The target is a DNA-binding MarR family transcriptional regulator from Pseudomonadota.

Target sequence: MSSPLCKQDFEYLADFRYRLRQFLRFSEELAQSHGITPLQYQLLLQVQGYPGRDWATVAELAERLQSHHHSVVGLINRCESQQLLRKAPGRNDGRQVEISLLPKGLELVEKLAQAHRDELLLLKDLANSPSPDLLLNIQQALKTGN

Starting minibinder sequence: QLSAESFKNFPPGSPEYQALIALDKMLDKFIEKLRAREEAGDGEGSEEADKEIREMFEKIVEFQKKVLDMMYKAFSQ

This is the structural model for those sequences.
Amino acid sequence: MSSPLCKQDFEYLADFRYRLRQFLRFSEELAQSHGITPLQYQLLLQVQGYPGRDWATVAELAERLQSHHHSVVGLINRCESQQLLRKAPGRNDGRQVEISLLPKGLELVEKLAQAHRDELLLLKDLANSPSPDLLLNIQQALKTGN
Amino acid sequence: QLSAESFKNFPPGSPEYQALIALDKMLDKFIEKLRAREEAGDGEGSEEADKEIREMFEKIVEFQKKVLDMMYKAFSQ
């Protein structure tokens, strides 16, 4: 009983790293196939997902993205030029800018969010089951494929 | 390697970016420690090495769950 870890636990950790890399490439390719960058997708998602509203201010989006204000302004301008969102003067303070999705942006977010959910649920199941028994079962299922 | 791919998905200062870098480093260190332990075999100091490996593994597993939760929120919510 020298260690609670077996060789299959080591293999599981390496496979997780490999699959996470695959997911990140999937996400990049998915965004690019729809003519946007991954960061543009993140911005659009934060507008659609903003609590209690279907719009947000630039400052609120900068906080949600954990990014500098001027970087978020640039990202917004790029999305606006692609007709994914619109700017409007603030209803409560005309010096603020309200950001909301246009129909094209909303459709894109809904489609991409679902594709990401489907892909991530598989990864989440693997990460929540680091058991050697699970690794053996997966290896047996994949045995003929490898 | 994860850090290179994360530049396109996350701003450099974001917690997602930093978490991916940290995970890469943890896994690299763990893999090297495990290889060194297998090469050394049982002997003087092997109990301490096995304990350290066990602790690294548990920390990595817990951190991986946090990374996946971050990814789920960042890409689907």

Every structure and every effect on binding described here is a computer prediction rather than a measurement.

## Variant 1: Q77N

The binder's last residue, Q77, only grazes target L45 and G49. Shortening it to asparagine leaves predicted affinity essentially unchanged. N77 brushes the same residues, so the length of this amide seems to matter little. The starting design remains the reference, the best design so far and the one on which the next variant is built.

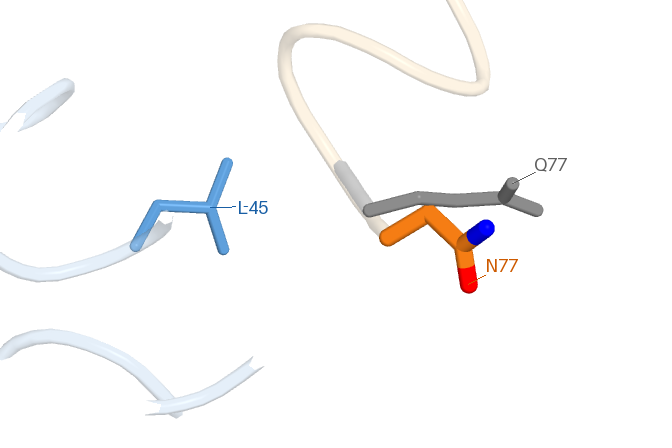
Q77N is shown near target L45, with the old side chain gray, the new one orange and the target's residues blue. Throughout, dashed lines are the polar contacts of just the one model drawn; the description keeps to bonds found in a majority of the models.

## Variant 2: F30Y and A74I

In the binder's second helix, F30 rests against target L5 and L13, while A74 in the third makes a backbone hydrogen bond to target Q42. With both changed, the modelled interface deteriorates sharply, and the pair is discarded. No reliable binding arrangement emerges. A hydroxyl may be unwelcome among the leucines, or isoleucine too bulky near Q42, but the effects cannot be separated.

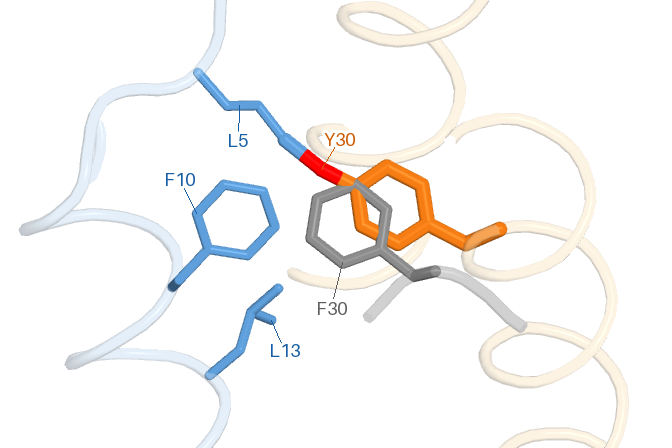
F30Y is shown with target L5, F10 and L13.

## Variant 3: L27V

Binder L27, in the second helix, lies against target R17. The valine variant is predicted to bind about as well as the reference, which stays in place. V27 still meets R17, suggesting that a smaller hydrophobic side chain suffices here.

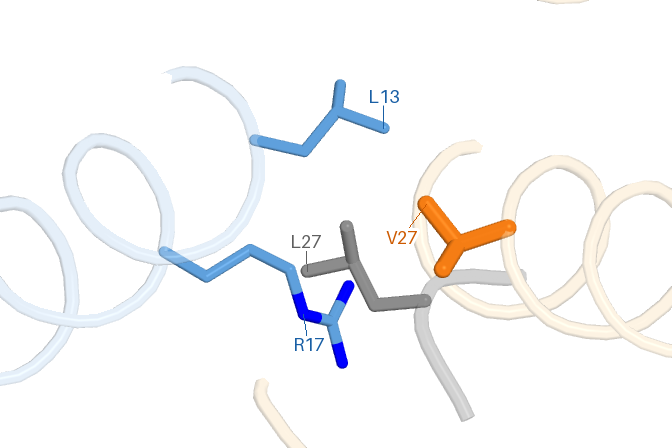
L27V is shown with target L13 and R17.

## Variant 4: F57A and F75A

Both phenylalanines belong to the binder's third helix. F57 contacts target L5, D9 and L13, while F75 sits among target F23, L24, S27 and H116, with a backbone hydrogen bond to Y41. The double alanine variant is expected to be a far weaker binder and is dropped. Its position on the target becomes uncertain. Removing the rings probably strips away much of the hydrophobic contact, though the share of each is unknown.

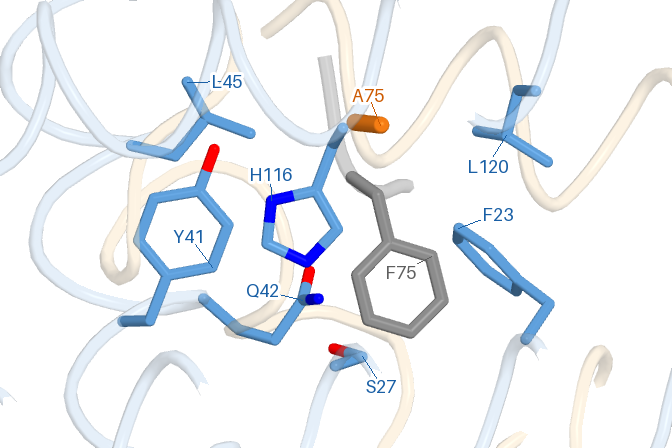
F75A, with the variant superimposed on the earlier design's pose, is shown with target F23, S27, Y41, Q42, L45, H116 and L120.

## Variant 5: L2M and E5D

In the binder's first helix, L2 touches target L20 and R21, and E5 also touches R21. Predicted affinity hardly moves, so neither change is kept. M2 merely skims target R17 and R21, and the shorter D5 makes no lasting contact. The original contacts appear to be dispensable in this design.

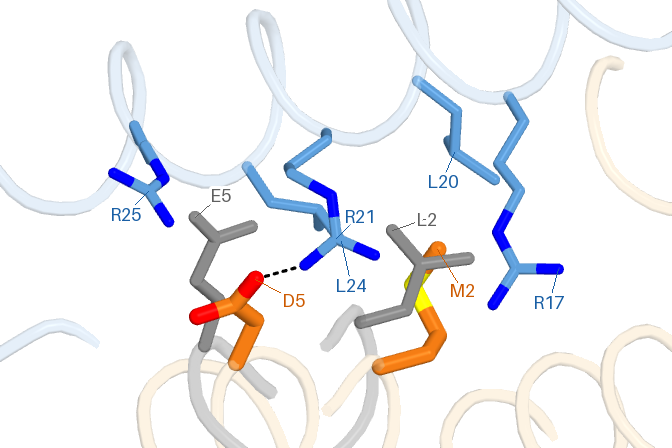
L2M and E5D are shown with target R17, L20, R21, L24 and R25.

## Variant 6: F10W and D24N

F10, in a binder loop, lightly touches target L39 and Q42, and D24 in the second helix forms a salt bridge with target R17. This variant is predicted to bind worse and is set aside. It cannot be placed on the target with confidence. Asparagine lacks the charge for that salt bridge, but the larger ring at position 10 could also be responsible.

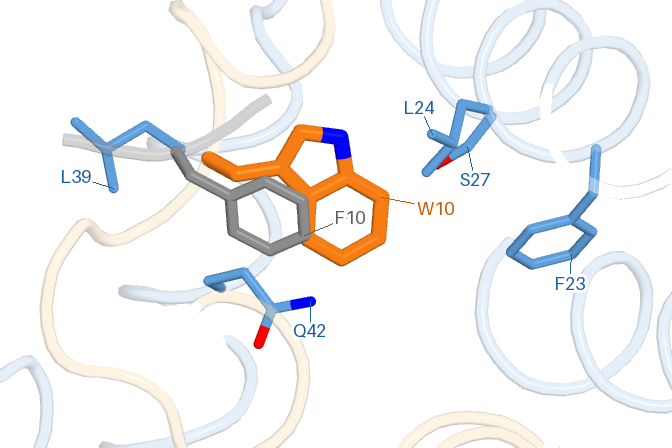
F10W is shown with target F23, L24, S27, L39 and Q42.

## Variant 7: K8R

K8, in the binder's first helix, lies against target E28 and forms a salt bridge with it. With arginine, predicted affinity increases, and this variant becomes the reference. R8 keeps the bridge, while binder E5 gains contact with target L24 and binder N9 hydrogen-bonds to the backbone of L24. Binder P15 loses touch with target Q66. Arginine's broad, charged guanidinium group may hold the carboxylate in a way that seats the helix better.

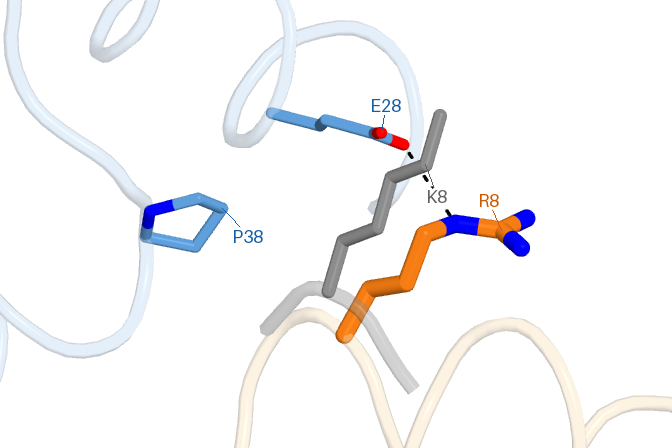
K8R is shown with target E28 and P38.

## Variant 8: S6D

S6, also in the binder's first helix, has no persistent contact with the target. Aspartate here is expected to reduce affinity and is not retained. D6 forms a salt bridge with target R21, but binder E5 loses the one it has with R21 in the reference, and binder L2 leaves target L20 and R21. The new charge seems to compete for an arginine that is already engaged.

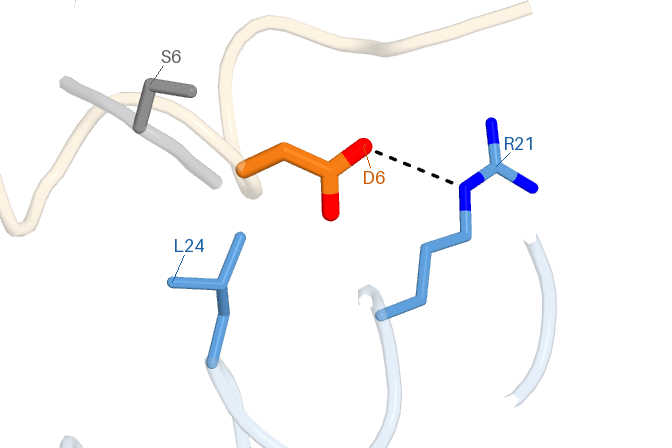
S6D is shown with target R21 and L24.

## Variant 9: V61F

V61, in the binder's third helix, makes no regular contact with the target. The phenylalanine variant is expected to be a weaker binder, so valine stays. F61 reaches target Y12, but binder D50 and I53 both lose contact with target P4. Accommodating the ring may shift the helix at a cost that outweighs the gain.

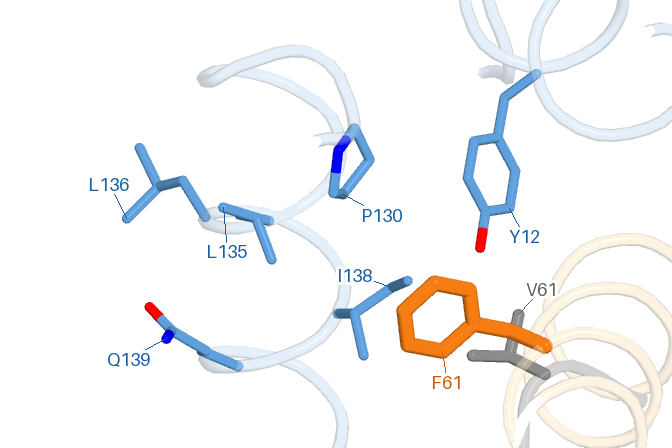
V61F is shown with target Y12, P130, L135, L136, I138 and Q139.

## Variant 10: E5Q and S76V

Binder E5 now touches target R21 and L24 and forms salt bridges with R21 and R25. At the end of the third helix, binder S76 contacts target R117 and makes a backbone hydrogen bond to it. The modelled interface improves, and both changes enter the reference.

Q5 gives up the salt bridges but lies along target R21, L24 and R25 and hydrogen-bonds to E28. V76 trades its hydrogen bond for packing against target H116 as well as R117. A neutral amide may suit a surface bearing both charges, and valine offers more nonpolar area than serine, but neither change can be credited alone.

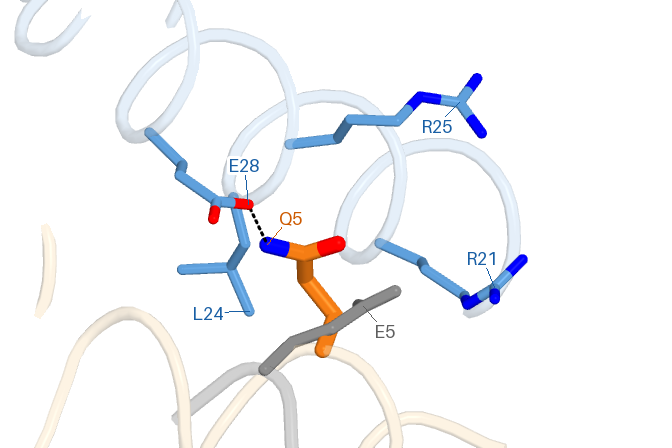
E5Q is shown with target R21, L24, R25 and E28.

## Variant 11: P15S and D24Y

In the binder's second helix, P15 touches target Q66 and D24 pairs with target R17. Predicted affinity decreases, and the reference stands. S15 hydrogen-bonds to Q66, while Y24 rests on R17 without a salt bridge, and binder L2 loses target R17 and L20. As with D24N, removing the charge accompanies a predicted loss. This suggests that the bridge matters, although each variant carries a second change.

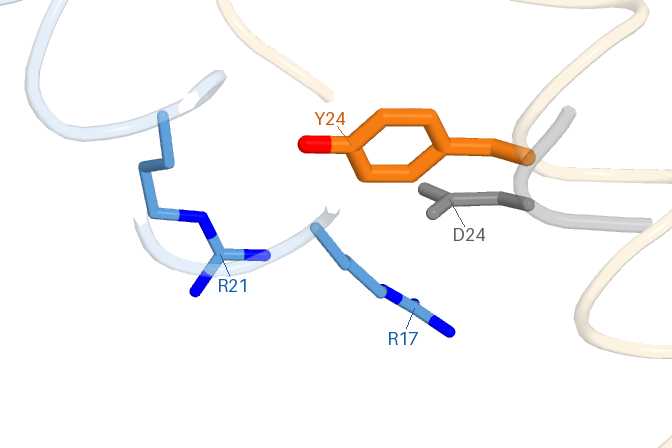
D24Y is shown with target R17 and R21.

## Variant 12: I31M and K65T

I31, in the binder's second helix, sits against target F10, and K65 in the third just reaches target A127 and N128. The variant is predicted to bind much worse and is abandoned. M31 has no stable target contact, T65 only brushes target L142, and binder L2 and Q5 lose some of their contacts. Flexible methionine may fit F10 less well than branched isoleucine, while threonine is less suited to a helix than lysine.

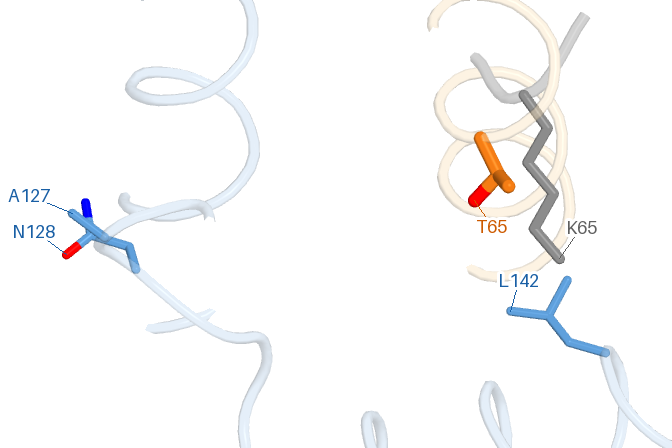
K65T is shown with target A127, N128 and L142.

## Variant 13: L2Q and N9W

Binder L2 contacts target R17, L20 and R21. Further along the first helix, N9 touches target L24, hydrogen-bonds to its backbone and makes a backbone hydrogen bond to target Q42. Together, the changes are expected to reduce affinity greatly, and neither is carried forward.

Q2 retains only R21, now with a hydrogen bond. W9 keeps the hydrogen bonds and spreads onto target E28 and P38, but binder Q5 loses its hold on L24, R25 and E28. The large ring may displace Q5, although a polar residue at position 2 could also contribute.

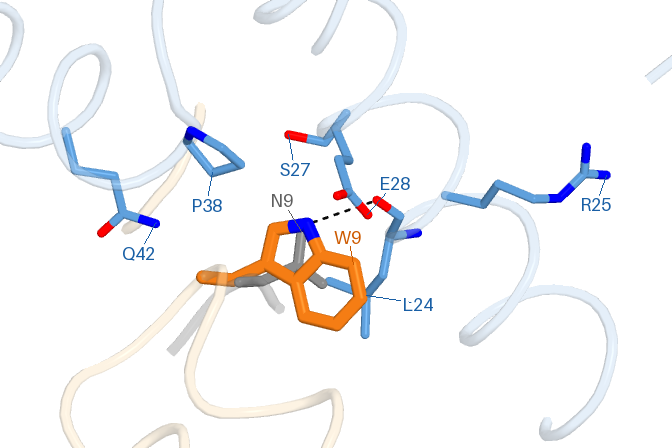
N9W is shown with target L24, R25, S27, E28, P38 and Q42.

## Variant 14: L34M and Y72E

L34, in the binder's second helix, contacts target L5 and F10, and Y72 in the third rests on target L120. This variant is expected to be a stronger binder and becomes the reference. M34 only skims L5, whereas E72 keeps the contact with L120 and adds a salt bridge to target K124. Engaging that lysine is a plausible source of the gain, though Y72E is not tested alone.

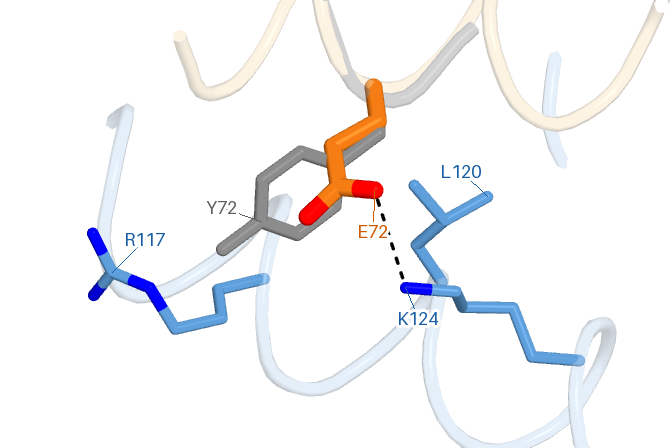
Y72E is shown with target R117, L120 and K124.

## Variant 15: F57W and Q64I

On the binder's third helix, F57 contacts target L5, D9, Y12 and L13, and Q64 lies against target F16. Predicted affinity decreases steeply, so both changes are rejected. The model finds no dependable way to seat this variant. With alanine and tryptophan both appearing in much poorer designs, position 57 may require a ring of phenylalanine's size, but the accompanying changes leave this unproven.

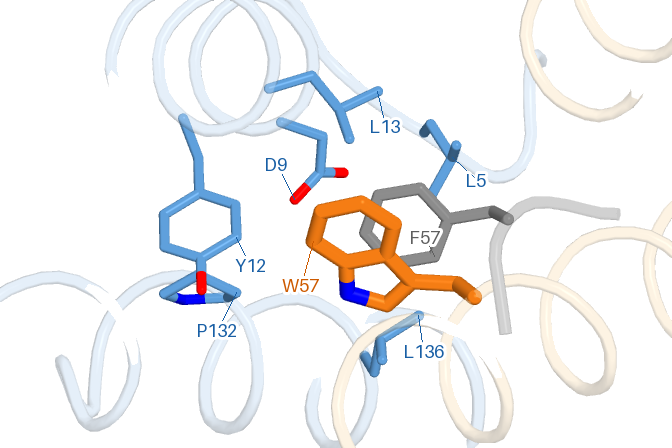
F57W is shown with target L5, D9, Y12, L13, P132 and L136.

## Variant 16: R54M

R54, in the binder's third helix, makes only glancing contact with target S3 and L5. With methionine, the modelled interface deteriorates, and arginine is kept. Both M54 and binder D50 gain contact with target P4, so the contacts do not explain the loss.

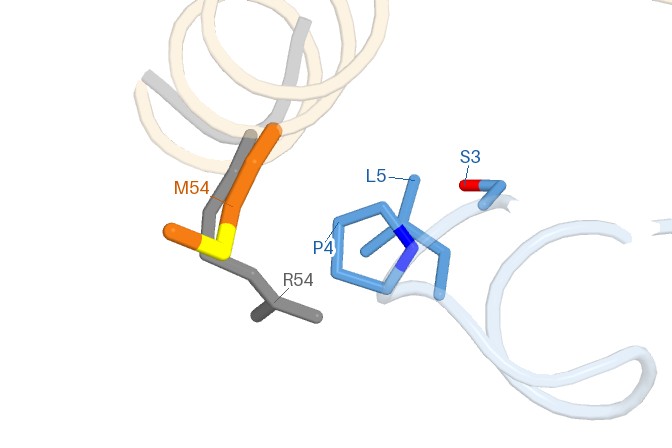
R54M is shown with target S3, P4 and L5.

## The resulting design

The best design is variant 14, which carries E5Q, K8R, L34M, Y72E and S76V. It is predicted to bind far better than the starting design, with a confidently modelled interface.

Final sequence: QLSAQSFRNFPPGSPEYQALIALDKMLDKFIEKMRAREEAGDGEGSEEADKEIREMFEKIVEFQKKVLDMMEKAFVQ

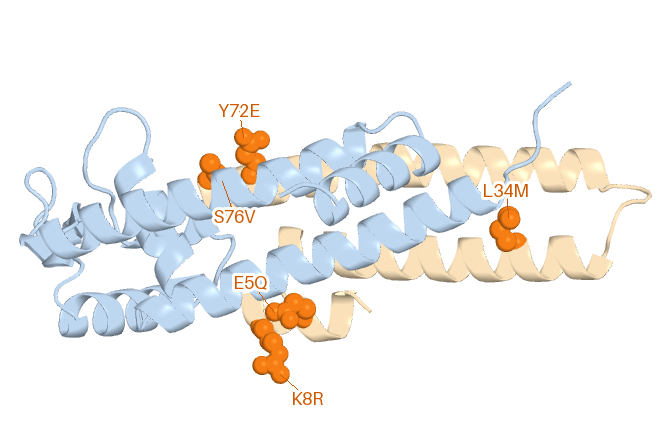
The final complex is shown with the target pale blue, the binder pale orange and the side chains that differ from the start as orange spheres.

## What the target wants

The predictions favor a hydrophobic core on the binder's second and third helices. Binder F30 and F57 cover target L5 and L13, I31 meets target F10, and F75 fits among target F23, L24, Y41 and H116. The evidence for keeping these side chains comes from paired changes, so it does not rank them individually.

Around this core, the predictions favor charges with a suitable partner: arginine at binder position 8 for target E28, aspartate at 24 for R17, and glutamate at 72 for K124. Only K8R shows a predicted gain on its own. Glutamine at 5 and valine at 76 are favored as a pair, while positions 27 and 77 tolerate slightly smaller side chains.

The designs that fare worse suggest avoiding a competing acid at binder position 6, methionine at 54 and phenylalanine at 61, and, less certainly, tryptophan at 9, 10 or 57. Even a new salt bridge or aromatic contact can lower predicted affinity when existing contacts are lost along the way.